A nanobody against the KH-like domain of Der

We start with a nanobody that was modelled with its CDR1 and CDR2 loops resting on a helical face of its target, the KH-like domain of the GTPase Der from Acinetobacter baumannii.

The target: LKVSPAKLTQILNDATDQHQPPTVQGRRIKMRYAHMGGQNPPTIVIHGNKVDKTPADYRRYLENVFRKVYKLEGTPVKIEFKTSE

The starting design: EVQLVESGGGVVQPGRSLRLSCAASGFEFFLYQMHWVRQAPGKGLEWIGNIYIAGITKYNPSLKSLVTISRDDSTNTLYLQMNSLRAEDTAIYYCARGSGGGRQGLLDYWGKGTLVTVSS

The predicted pose of the binder on its target:
Amino acid sequence: LKVSPAKLTQILNDATDQHQPPTVQGRRIKMRYAHMGGQNPPTIVIHGNKVDKTPADYRRYLENVFRKVYKLEGTPVKIEFKTSE
Amino acid sequence: EVQLVESGGGVVQPGRSLRLSCAASGFEFFLYQMHWVRQAPGKGLEWIGNIYIAGITKYNPSLKSLVTISRDDSTNTLYLQMNSLRAEDTAIYYCARGSGGGRQGLLDYWGKGTLVTVSS
């Protein structure tokens, strides 16, 4: 599966609107944009502020959103976080 | 071009149910949050609810017990099920496309609407 950064970011923005990221150390995790990182398994790289602090349950929520949108039930979807400088 | 075409309106008796459809074309429907909005005669726009890309719905609290929004991404169709219709539900019902994510809350494309008249 190969999907443009614009489309992945659109899905990410919809997901965070539905269920916003948690606050960590008094600051909200900010997810800025997404892109593909790899294909087998499909890997989505999410950049933002404090995204490396994302709790496991929110990571699973995002995995489920992307899996559902691209109809990948039964297929692992990997999310990698990269904190922006 | 983006097109949204509502259908299923008409005259219906109080207490009955009605399902509206919105046929979408000209864009990748499955990548968009979709909304239903209505306008009663002489009134402003009233938001009914939305359905997110992954399929979760949110509703106007005043209407949540009466309406259900669903989508079929294989047919590019948005649905609104309305139950226990009352005279105050008489309105033009519009489907509208979200502009992407929830950050703006902007509805960028609208259908022409379908009229529902609830009358005995």

Residues are numbered sequentially along each chain, not by an antibody scheme. Every structure and outcome here was computed rather than measured.

In CDR1, Glu28 formed a salt bridge with target Lys7, and Phe30 lay against target Val69 and Tyr70. Binder Leu31 rested on target Lys7 and Ile11, while binder Gln33 hydrogen-bonded to target Asp14. In CDR2, Tyr52 covered target Asp14, Asp17 and Gln18, and Ile53 nestled among target Ile11, Asp14 and Val69. Nearby, binder Ala54 met target Val65, and binder Ile56 met target Gln18.

The first mutant was E28Q. Next to the starting design, it was predicted to bind worse. Glutamine has glutamate's shape without its charge, and the salt bridge to target Lys7 dwindled to a glancing touch. Packing on target Val65 and Val69 was also lost, though binder Arg103 found new contacts. The charge probably helped anchor CDR1, and Glu28 stayed.

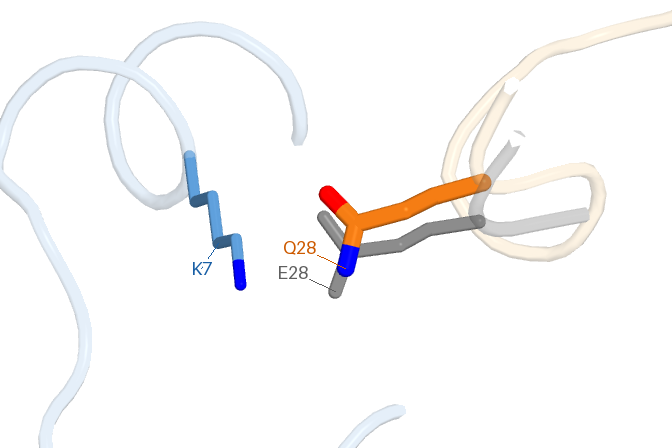
E28Q beside target Lys7, with the old side chain in gray, the new one in orange and the target's residues in blue. Only one of the repeated predictions is pictured each time, with dashes for its possible hydrogen bonds; the discussion ignores those that don't recur across predictions.

The thing to know about I53D is that it greatly weakened the predicted interaction. Isoleucine had covered target Ile11 and Val69 while its backbone bonded to target Asp14. With aspartate, the binder could not be placed reliably. A negative charge presumably suited neither the greasy patch nor the acid beside it, and the change was dropped.

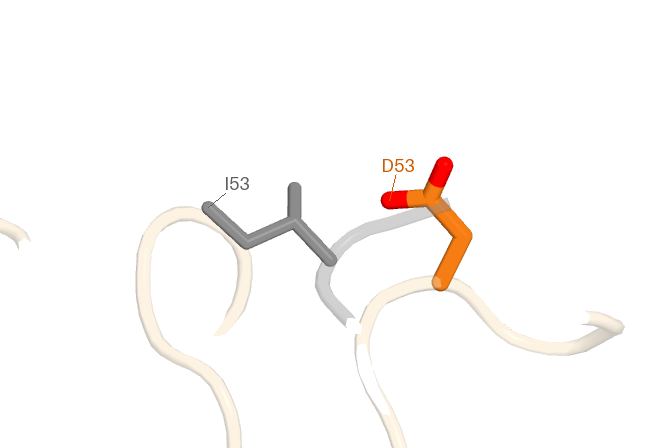
I53D, with the old binder laid onto the new pose and no target residue near enough to draw.

When M34L/I56N was applied, predicted binding went up. Binder position 34 had no lasting contact with the target as either methionine or leucine. Asn56 leaned on target Gln18 just as isoleucine had, and binder Ala54 slipped off target Val65. An amide may suit that polar neighbour better, but the contacts do not explain the gain, and neither change can be credited alone. Both were carried forward.

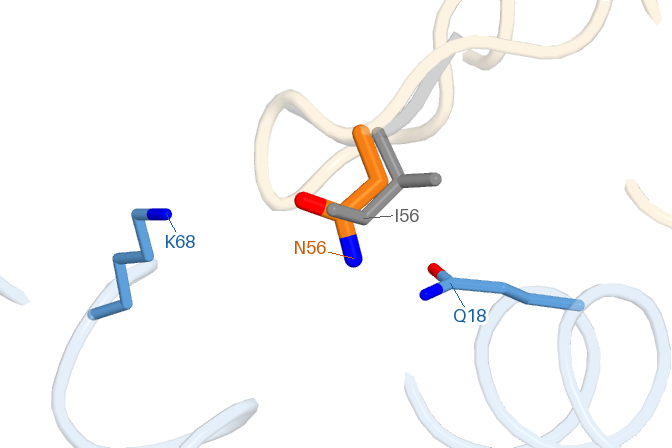
I56N with target Gln18 and Lys68.

Compared with this new best design, A54L/G102H was predicted to bind worse. Leu54 traded alanine's backbone hydrogen bond to target Lys68 for packing against target Asn64, Val65 and Lys68. However, its neighbour Ile53 lost hold of target Ile11 and its backbone bond to target Asp14. In CDR3, Gly102 had grazed target Asp17, whereas histidine found no regular partner. The larger leucine may have levered CDR2 out of place, though the histidine could share the blame. Neither was kept.

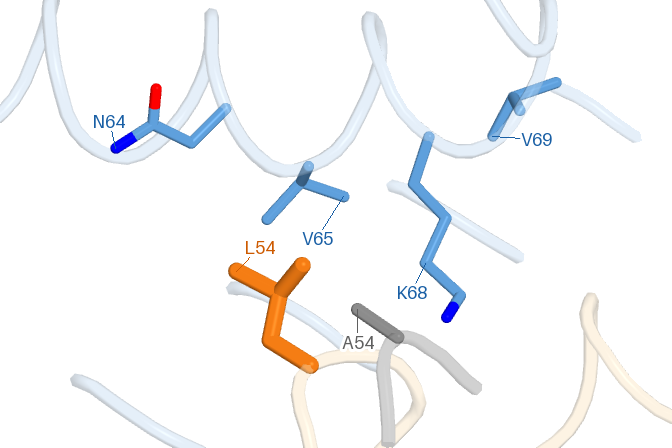
A54L among target Asn64, Val65, Lys68 and Val69.

The point about Y52F/I53P is that it sharply weakened the modelled interaction. The original pair had spanned the middle of the site, from target Ile11 to Gln18, and the mutant had no dependable placement. Phenylalanine lacks tyrosine's hydroxyl, while proline restricts the backbone and removes its amide hydrogen, plausibly costing the bond to target Asp14. Both changes were discarded.

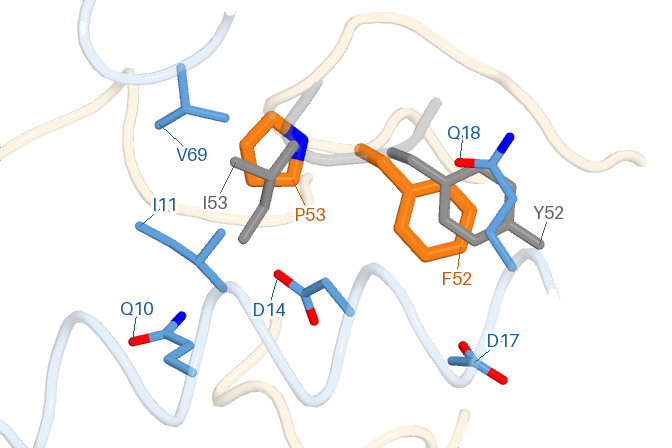
Y52F/I53P with target Gln10, Ile11, Asp14, Asp17, Gln18 and Val69.

With F30M applied, predicted binding stayed about flat. Phenylalanine had rested on target Val69, whereas methionine only brushed Val69 and Tyr70. Meanwhile, CDR3 gained hydrogen bonds to target Gln10 and Asp17. Either the ring contributed little or those bonds made up for it. Phe30 remained.

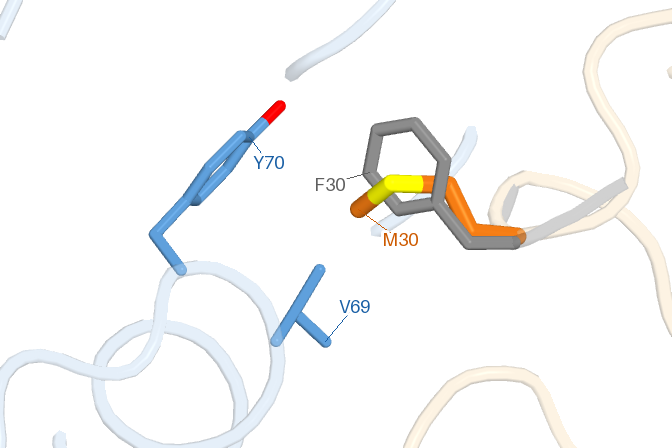
F30M beside target Val69 and Tyr70.

Against the best design so far, G102R/G105S was computed to bind worse. Where glycine had skimmed target Asp17, Arg102 sat near target Arg32, so repulsion between positive charges may have contributed. Binder position 105 had no consistent contact before or after, although serine could have altered the loop. Both glycines stayed.

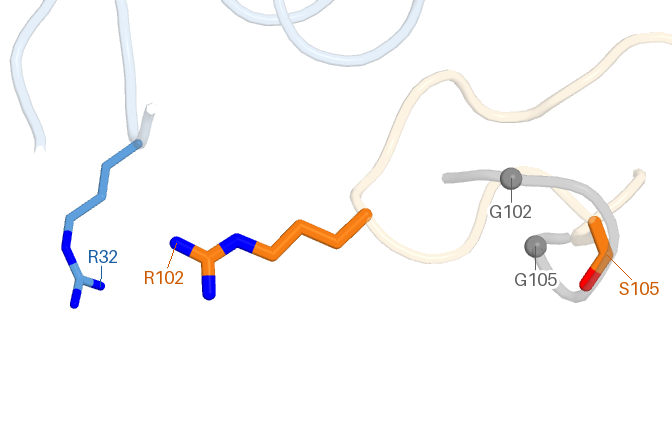
G102R/G105S with target Arg32, the old binder laid onto the new pose.

What to know about Q33R/G100A is that it strengthened the predicted interaction. Binder Gln33 had by now been hydrogen-bonding to target Asp14 and Asp17, and arginine turned those links into salt bridges. The two acids lie about a helical turn apart, within reach of one long, positive side chain. Binder position 100 merely shifted its light touch from target Asn13, Asp14 and Asp17 to Gln10, and binder Ala54 regained target Val65. The charge pairing is an appealing explanation, but it was never tested alone. Both changes were carried forward.

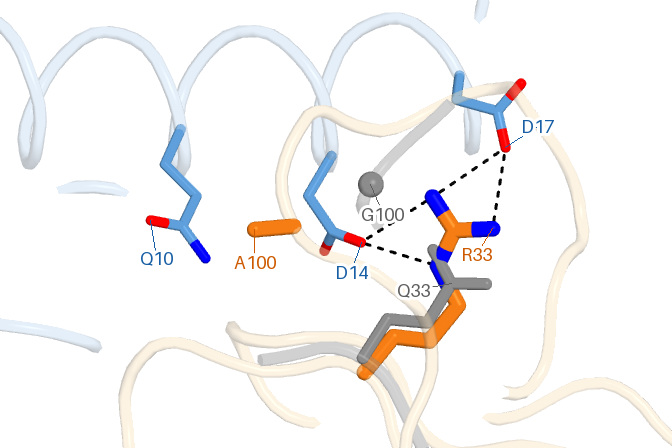
Q33R/G100A with target Gln10, Asp14 and Asp17.

When A54Y/A100H went into that design, expected binding fell steeply. Ala54 had fitted against target Val65, and Ala100 had just reached target Gln10. With rings replacing both methyl groups, no convincing arrangement of the complex emerged. Crowding at either site could account for this, and the alanines were retained.

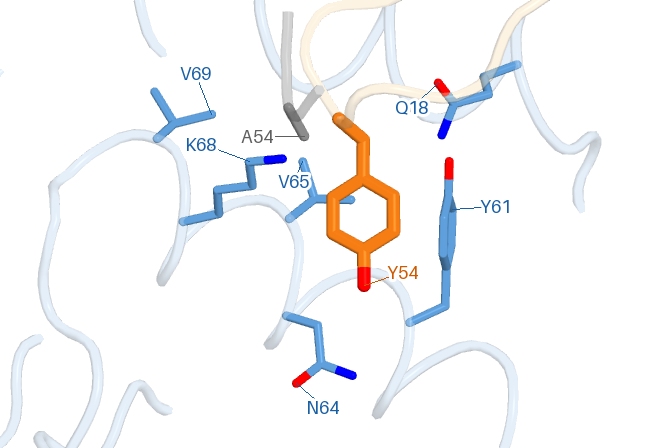
A54Y with target Gln18, Tyr61, Asn64, Val65, Lys68 and Val69.

Next to the best design so far, N56H/R103H was predicted to bind far worse. Yet His56 kept the packing on target Gln18 and added a hydrogen bond to it. His103 bonded to and lay against target Asn13, which arginine had only grazed. The contacts do not explain this loss, so we should be wary of judging a design by how busy its interface looks. The pair was dropped.

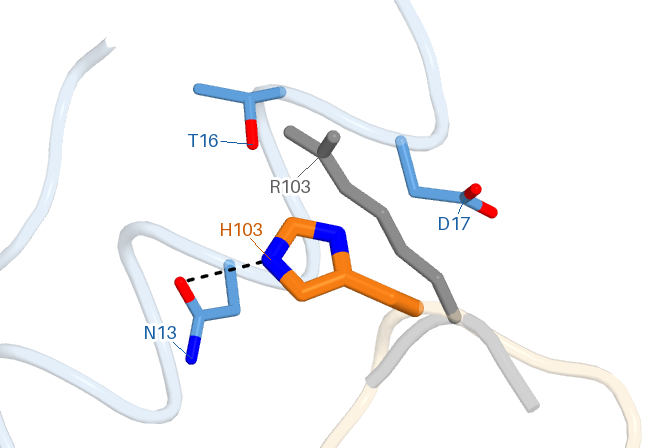
R103H with target Asn13, Thr16 and Asp17.

The thing about K58R is that it left the predicted interaction essentially alone. Lysine had made no persistent contact, while arginine reached the backbone of target Gln18, and binder Arg103 picked up bonds to target Asn13 and Met31. Such hydrogen bonds may do little more than replace bonds to water. Lys58 stayed.

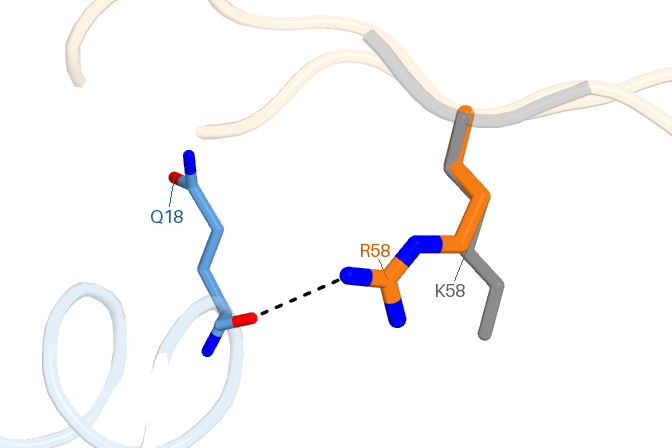
K58R beside target Gln18.

Once Y32L/G102N was applied, computed binding went down a long way. Binder position 32 only skimmed target Gln10 before and after, and position 102 had no stable partner in either form. Elsewhere, binder Ile53 came off target Ile11, even as binder Arg103 engaged target Asn13 and Met31. An indirect effect on loop shape seems possible, though the direct contacts say little. Neither change survived.

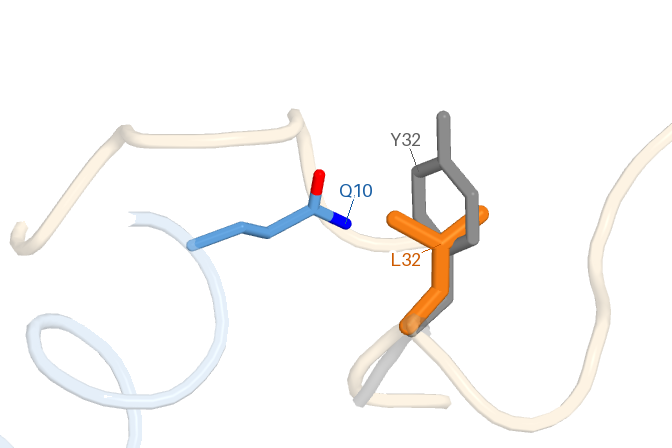
Y32L beside target Gln10.

Set beside the best design so far, S99P was predicted to bind better. Neither serine nor proline held any lasting contact with the target. However, binder Gly102 gained a backbone-to-backbone hydrogen bond with target Asp14, binder Arg103 settled on target Asn13, and binder Ile53 extended its packing to target Gln10. Proline probably steadied CDR3 in a shape that fitted the helix, and it was carried forward.

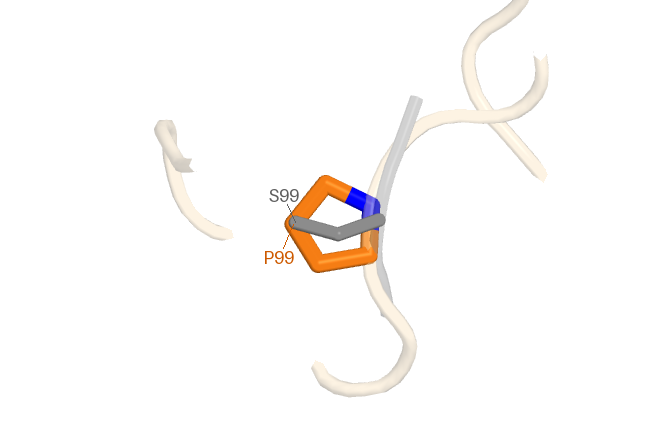
S99P, with no target residue near enough to draw.

What matters about F30L is that it left the modelled interaction much as it was. Phenylalanine had lain against target Val69 and Tyr70, which leucine scarcely reached. Binder Glu28 added packing on target Lys7, while binder Arg103 drew near the like-charged target Lys30. As with methionine, the ring seemed dispensable, but without a gain the change was not adopted.

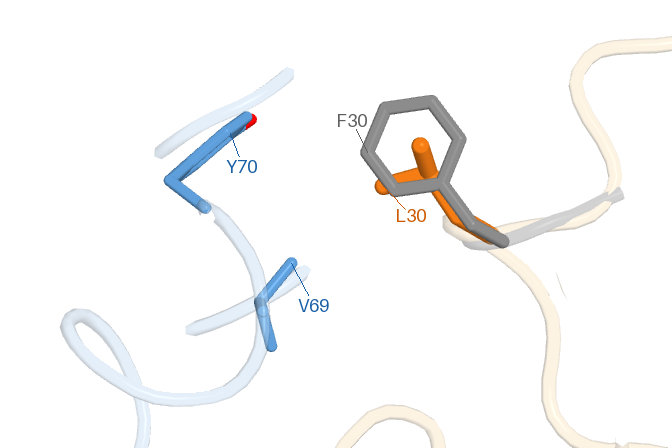
F30L beside target Val69 and Tyr70.

The best design overall therefore carried Q33R/M34L/I56N/S99P/G100A. It was predicted to bind far better than the start, with moderate confidence in its modelled interface.

Its sequence: EVQLVESGGGVVQPGRSLRLSCAASGFEFFLYRLHWVRQAPGKGLEWIGNIYIAGNTKYNPSLKSLVTISRDDSTNTLYLQMNSLRAEDTAIYYCARGPAGGRQGLLDYWGKGTLVTVSS

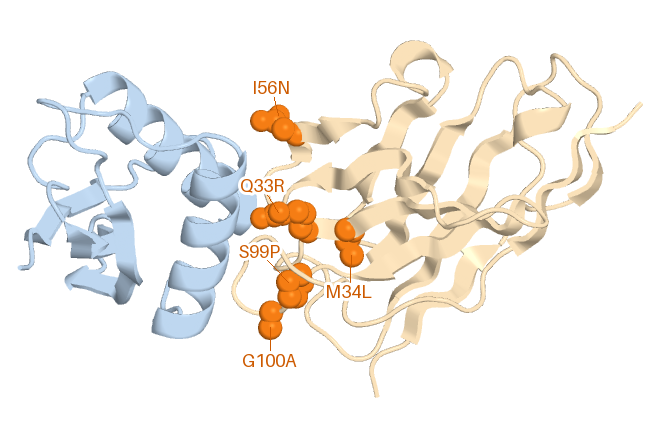
The whole final complex, with the target in pale blue, the binder in pale orange and the side chains that differ from the start as orange spheres.

So what did this target want from a binder? The predictions favored complementary charges around a hydrophobic centre: an acid at binder position 28 for target Lys7, arginine at 33 for target Asp14 and Asp17, and Leu31 and Ile53 over the patch formed by target Ile11 and Val69. Binder Tyr52 and Asn56 covered target Gln18, while position 30 accepted phenylalanine, methionine or leucine about equally. In CDR3, they favored proline at 99, with the following backbone hydrogen-bonded along target Asn13, Asp14 and Asp17.

They disfavored neutralizing binder position 28 or putting an acid at 53. Every mutant that enlarged Ala54 or replaced Gly102 also lost ground, as did Y52F/I53P and N56H/R103H. Those changes all came in pairs, so the blame is uncertain, but the predictions leaned toward keeping 54 small, 102 a glycine and the centre of CDR2 intact.